# Mutating a minibinder against a Phytophthora integrase zinc-binding domain-containing protein

The target is an integrase zinc-binding domain-containing protein from Phytophthora, or possibly one domain of it.

Target sequence: MDLRDEIVSAYADDAVYTGIVAYLRAPSDEILGALSRNTRNQIDRYHLDGDLLCYNIDKFDAPRVVVPNDDDLRARIIHEFHDSPMGAHLGREKTFAAVSRDFFWPHMYKWVRKWVRTCDTCQ

Starting binder sequence: MSPLLLSIQEELERLGVSPRNQRIFLDFVEEVERELAEEGEESEEEIPEEIREFVDLLKRFDPFLFFDDEISEEEIRRELREIWEDFREDRRAQ

Predicted starting complex, target first:
């Protein structure tokens, strides 16, 4: 299963993103009211590209693919940009720039920082 | 309130940031502004520019610090401090 299919499949196991996807597919005041306050406050920043959830902070930002709260999936994404032979074990800032070009999740910088700080090769 | 803080507050209002998170962030900005002034290494004109760059970086790198109302004030402040220190380190390396 490729990464896109894994991300889409993983939305169903994440209560926050399941609610967002449900709202975007069938907007209603009932579904909107069932979302948390944090989610309602940000709902205009999300959209669907087919089955894929995307995020923009505002209209000037390029859309980024939302990665659900799945530790293995997020770690695999960072690994592709940092720890793989193609990634060249970039430093903190360059790893973040590479991952953030196409992907988004809450507190993503903290995740990347932690990953880079625990990399044995970069120590 | 300084022109820098008013400018940042207006932007946070435009983005829909909660009053609680606006206060936490503005208090942090005041704190680092004072730290830079006490260090004396930057001019009166450079300090607002550096803080604006930091705010722009936060908007791109971790906008959820602005929008998450469930995260505690202590955790928001800790995250802001860590990102600020990384930002300062990266600027000195350039």

All structures and binding outcomes here are computed predictions, and none comes from an experiment.

## F64I

Binder Phe64, in helix 4, rests against target Gln42, Tyr55, Phe104 and Pro106. With isoleucine in its place, predicted affinity is essentially unchanged, and the starting design remains the baseline.

Ile64 reaches only target Phe104 and Pro106, while binder Leu15 picks up target Ile57. The aromatic ring appears dispensable.

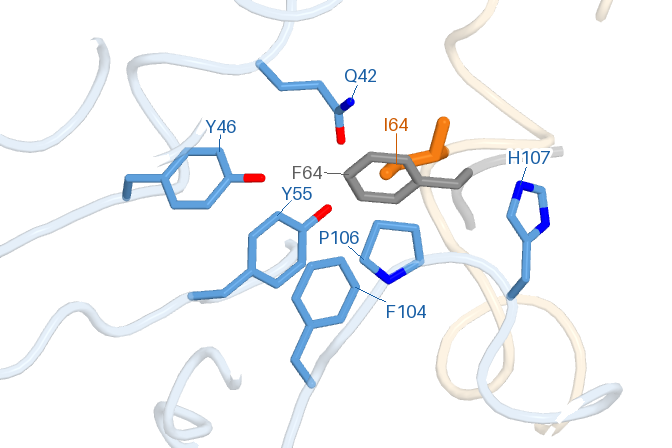
F64I, with the old side chain in gray, the new one in orange, and target Gln42, Tyr55, Phe104 and Pro106 among the residues in blue. Throughout, dashed lines are the polar contacts of just the one model drawn; only those that persist from model to model count as bonds in the text.

## F67L

This candidate puts leucine in place of binder Phe67, which lies in helix 4 against target Gln42, Arg45 and Ile57. Predicted affinity rises, and F67L enters the baseline.

Leu67 keeps target Gln42 and Arg45 but leaves Ile57, which binder Leu15 now touches. Binder Glu79 also gains a salt bridge to target Arg113. A smaller hydrophobic side chain may settle more easily between the long polar side chains here.

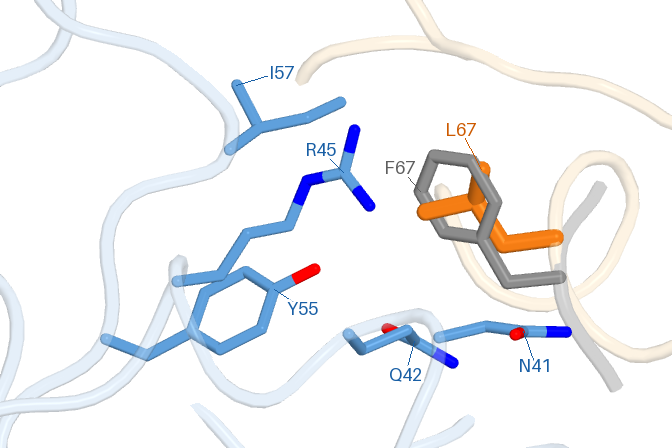
F67L beside target Gln42, Arg45 and Ile57.

## F61S

Binder Phe61, at the end of helix 3, contacts target Phe96 in the baseline and becomes serine. The result is a rise in predicted affinity, so F61S is carried forward.

Ser61 sits against target Phe96 and Tyr109, makes a backbone-to-backbone hydrogen bond with His107, and hydrogen-bonds to the backbone of Met108 and Tyr109. Nearby, binder Leu57 gains target Tyr109 and binder Arg60 gains target Phe96, though some contacts with target Tyr55 and Asn38 disappear. Serine probably lets the chains approach closely while satisfying backbone groups that a phenyl ring cannot.

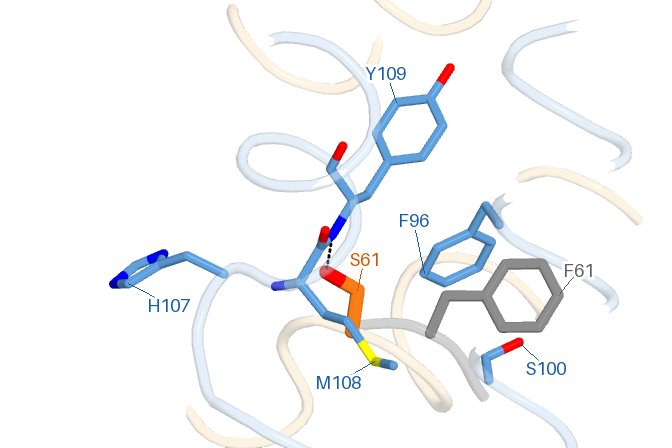
F61S with target Phe96, His107, Met108 and Tyr109.

## A93E

Glutamate replaces binder Ala93, a helix 5 residue that only grazes target Arg92. Predicted affinity holds steady, and the baseline keeps alanine.

Glu93 forms a salt bridge with target Arg92, and binder Arg60 pairs with target Asp61. Such pairs at the rim of an interface may barely repay the cost of shedding water.

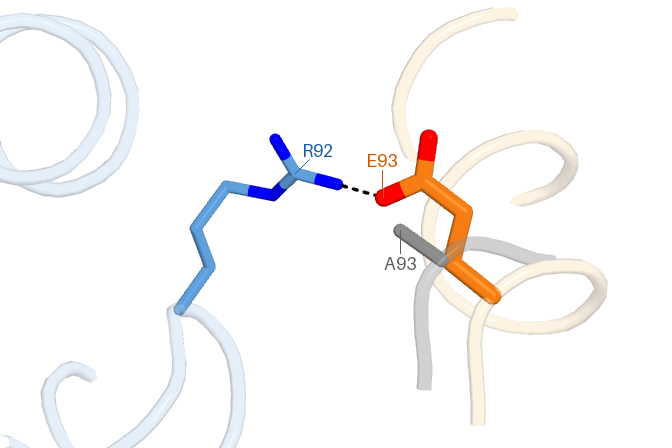
A93E next to target Arg92.

## L15I

In helix 1, binder Leu15 touches target Ile57 and Asp58 and has a backbone hydrogen bond to Arg45. Changing it to isoleucine leaves predicted affinity about level, and the mutation is not kept.

Ile15 preserves the hydrogen bond and the contact with target Ile57 but no longer reaches Asp58, which suggests that this last contact adds little.

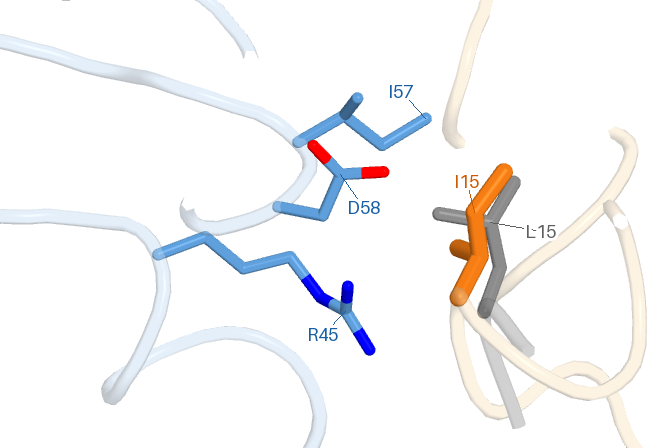
L15I with target Arg45, Ile57 and Asp58.

## R60M

Binder Arg60 in helix 3 becomes methionine. The arginine leans on target Phe96, hydrogen-bonds to Ser100 and makes a backbone hydrogen bond to Arg64. There is no clear change in predicted affinity, so the baseline stands.

Met60 retains the backbone bond and lies against target Arg64, Phe96 and Ser100. Nonpolar contact seems to compensate for the lost polar bond.

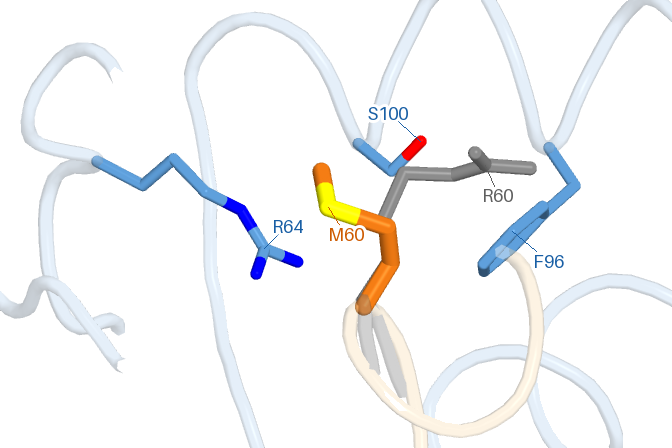
R60M among target Arg64, Phe96 and Ser100.

## L15N, D90Y and R91N

Binder Leu15, next to target Arg45, Ile57 and Asp58, becomes asparagine, as does binder Arg91, which brushes target Glu93 from helix 5. Tyrosine replaces binder Asp90, which touches target Glu93, forms salt bridges with Arg92 and Arg113, and hydrogen-bonds to Tyr109. Predicted affinity falls sharply, and all three mutations are dropped.

Asn15 keeps just its backbone bond, Tyr90 touches only target Glu93, and Asn91 has no lasting contact. Binder Glu89 also loses its salt bridge to target Arg113. Removing the carboxylate from beside the target's arginines is a plausible cause, but the candidate does not separate the mutations.

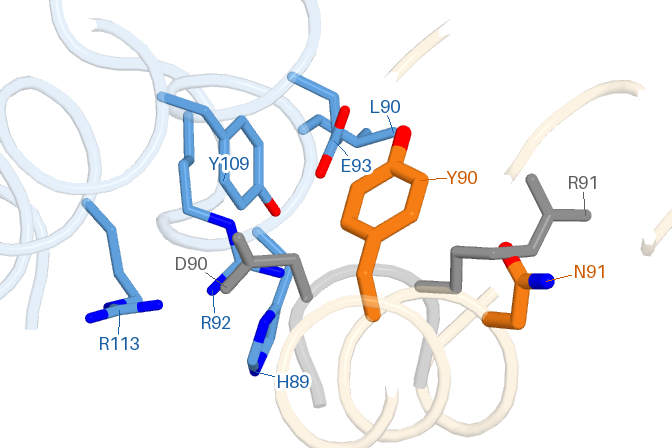
D90Y and R91N near target Arg92, Glu93, Tyr109 and Arg113.

## P63V, L67Y and D86W

In helix 4, binder Pro63 nestles against target Tyr55, Ile57 and Phe104, and binder Leu67 against target Gln42, Arg45 and Ile57. In helix 5, binder Asp86 forms a salt bridge with target Arg113. When they become valine, tyrosine and tryptophan respectively, predicted affinity falls steeply, and the baseline is retained.

The binder shifts on the target. Trp86 meets target Arg92, Tyr109 and Arg113, but Val63 and Tyr67 hold no stable contacts, and binder Ser61 loses its hydrogen bonds to the target backbone. The new shapes probably disrupt the close fit, though no single mutation can be blamed.

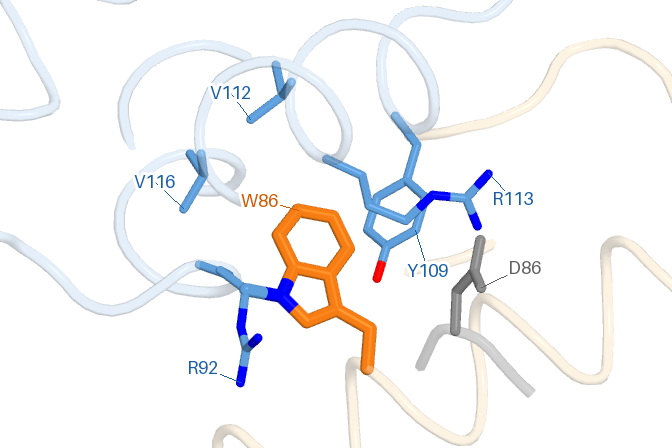
D86W with target Arg92, Tyr109 and Arg113.

## R14P

Proline replaces binder Arg14, which extends from helix 1 to form a salt bridge with target Asp58 and touch target Phe60. A large fall in predicted affinity follows, so arginine stays.

Pro14 has no persistent target contact, the binder moves, and its Leu15, Leu57 and Arg60 each lose an interaction. Proline removes the charge and lacks the amide hydrogen used in helical bonding, and either effect could contribute.

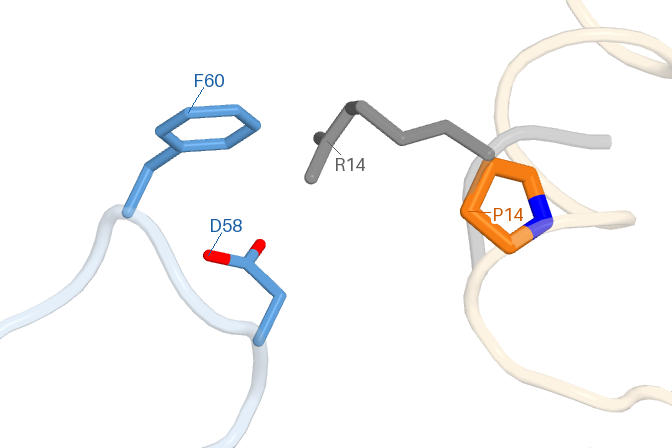
R14P beside target Asp58 and Phe60.

## I8V, R60L and F64A

Binder Ile8 in helix 1, which has no regular target contact, becomes valine. Binder Arg60, engaged with target Arg64, Phe96 and Ser100, becomes leucine. Binder Phe64, which in this baseline touches only target His107, becomes alanine. Predicted affinity rises, and all three join the baseline.

Leu60 keeps the backbone bond to target Arg64 and fits against Arg64, Phe96 and Ser100, while Val8 and Ala64 make no sustained contact. Leucine may suit this patch, but methionine makes the same contacts without a gain. The contacts therefore leave the rise unexplained, and the credit belongs to the set.

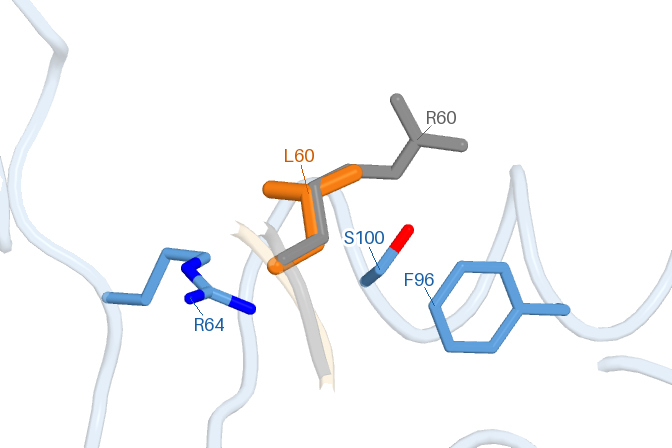
R60L among target Arg64, Phe96 and Ser100.

## D62N

Binder Asp62, in the loop between helices 3 and 4, hydrogen-bonds to target His107. Asparagine here makes little difference to predicted affinity and is not adopted.

Asn62 keeps the bond, so a negative charge appears unnecessary. Binder Leu60 loses target Arg64 and binder Ile83 loses target Tyr109, with no evident net cost.

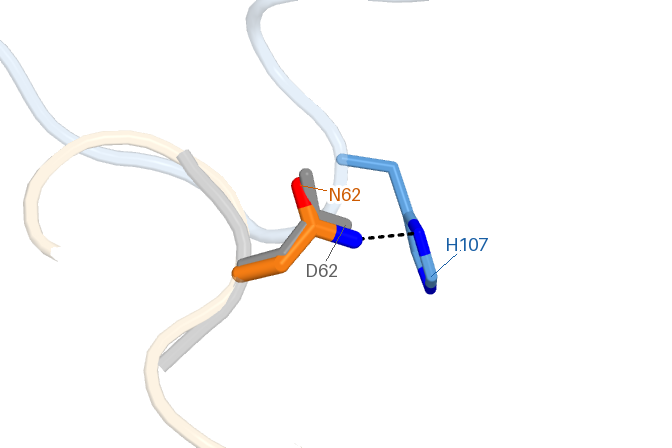
D62N next to target His107.

## R52W

This candidate substitutes tryptophan for binder Arg52, a helix 3 residue with no consistent target contact. Predicted affinity stays about where it is, as does the baseline.

Trp52 does not engage the target either, which likely explains the result, although binder Leu15 loses target Asp58 and binder Leu60 loses target Ser100.

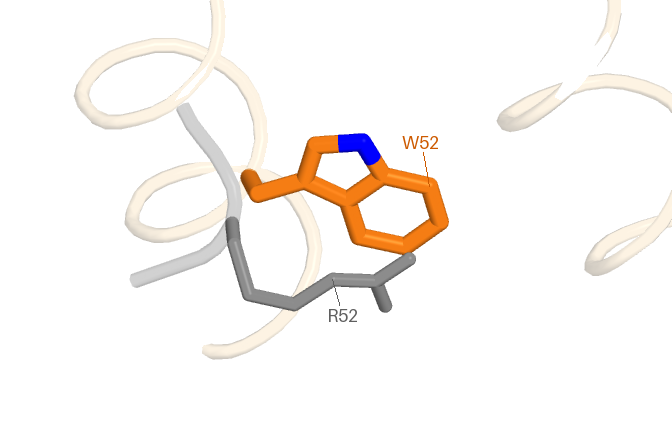
R52W, with no target residue near enough to draw.

## E89W

Binder Glu89 in helix 5, a salt-bridge partner of target Arg113, becomes tryptophan. Predicted affinity falls, and the baseline keeps glutamate.

Trp89 merely skims target Arg117. Binder Asp90 also loses its hold on target Arg113 and sits near the like-charged target Glu93. The ring seems to unsettle a shared charge network while adding little contact.

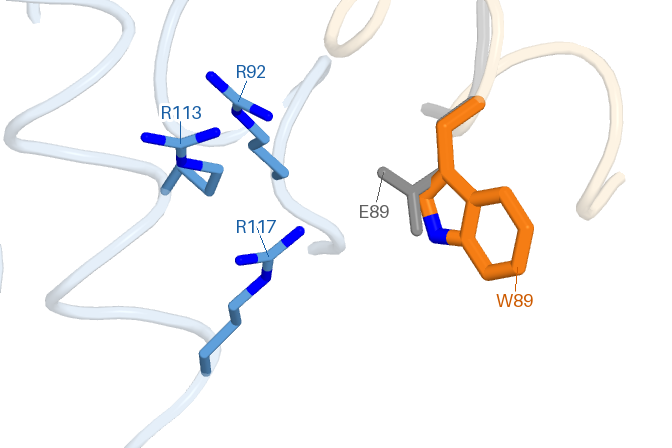
E89W near target Arg92, Arg113 and Arg117.

## R91I

Isoleucine replaces binder Arg91, which has only a glancing contact with target Glu93. Predicted affinity scarcely moves, and the mutation is set aside.

Ile91 is just as marginal. This tolerance suggests, without proving it, that R91N is not the main cause of the earlier fall.

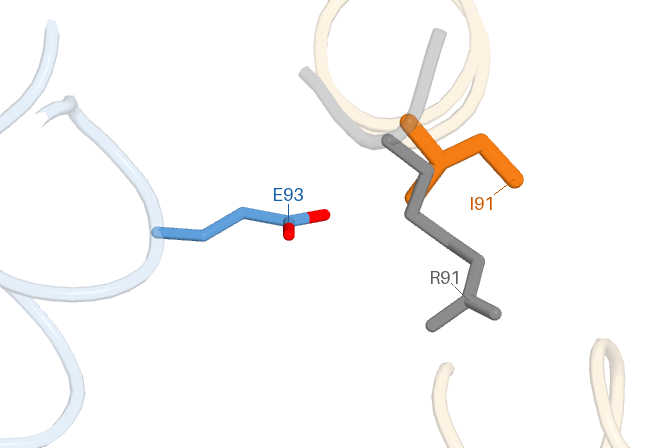
R91I beside target Glu93.

## S61I, D62H and Q94Y

Isoleucine replaces binder Ser61, which touches target Phe96 and bonds to the target backbone from His107 to Tyr109. Histidine replaces binder Asp62, hydrogen-bonded to target His107, and tyrosine replaces the binder's terminal Gln94, hydrogen-bonded to target Glu93. Predicted affinity falls by a wide margin, and none is kept.

The binder can no longer be placed reliably, so its new contacts are unknown. Isoleucine lacks serine's hydroxyl and may crowd the target backbone, but the other mutations could also contribute.

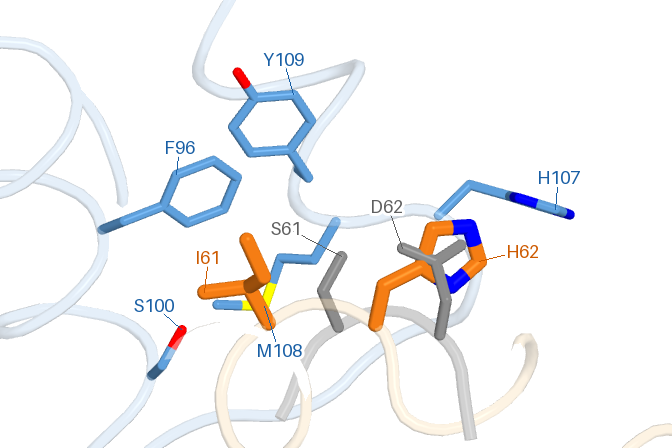
S61I and D62H with target Phe96, His107, Met108 and Tyr109.

## P63W

Binder Pro63, seated against target Tyr55, Ile57 and Phe104 at the start of helix 4, becomes tryptophan. Predicted affinity falls heavily, and proline stays.

Trp63 reaches only target Ile57. Binder Lys59 and Leu60 lose contacts, and binder Ser61 loses its backbone bond with target His107. The indole is probably too large, but valine here also loses contact, alongside other mutations, so proline's rigid shape may matter as well as its size.

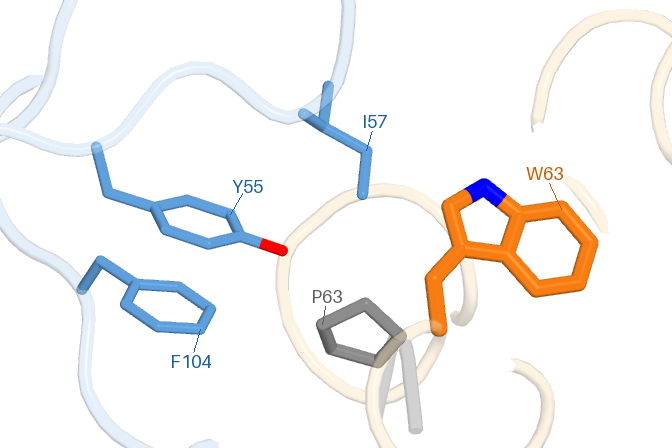
P63W with target Tyr55, Ile57 and Phe104.

## The design with I8V, R60L, F61S, F64A and F67L

The best design carries these five mutations. Its predicted affinity is far above that of the start, and its interface is modelled with confidence.

Final binder sequence: MSPLLLSVQEELERLGVSPRNQRIFLDFVEEVERELAEEGEESEEEIPEEIREFVDLLKLSDPALFLDDEISEEEIRRELREIWEDFREDRRAQ

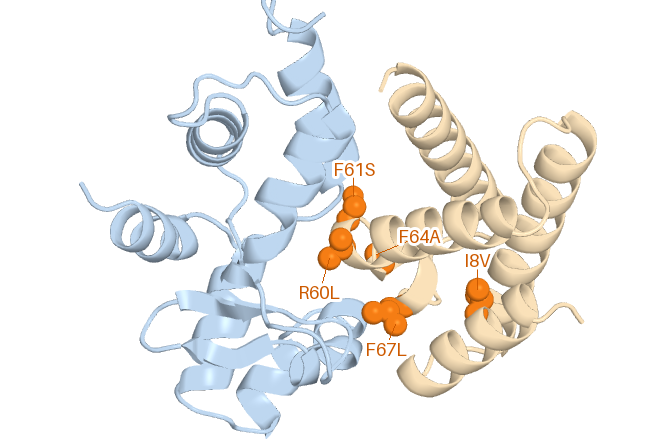
The whole final complex, with the target in pale blue, the binder in pale orange and the side chains that differ from the start as orange spheres.

## What the predictions favor

At the center of the interface, the predictions favor compact side chains. Binder position 61 suits a small hydrogen-bonding residue, serine, against the target backbone from His107 to Tyr109. Position 63 suits proline against target Tyr55, Ile57 and Phe104, and position 67 does better with leucine than phenylalanine beside target Gln42 and Arg45. Binder position 60 accepts leucine, methionine or arginine, position 62 accepts aspartate or asparagine, and position 64 needs no aromatic ring.

Around this center, the predictions favor complementary charge: binder Arg14 facing target Asp58, and an acidic face on helix 5, where binder Asp86, Glu89 and Asp90 gather around target Arg113 and Asp90 also reaches target Arg92. The substitutions tried singly at binder positions 15, 52, 91 and 93 offer no predicted gain.

The changes to avoid are proline at binder position 14 and tryptophan at 63 or 89. On the weaker evidence of combined mutations, the predictions also discourage trading binder Asp86 or Asp90 for an aromatic residue, or Ser61 for a branched hydrophobic one.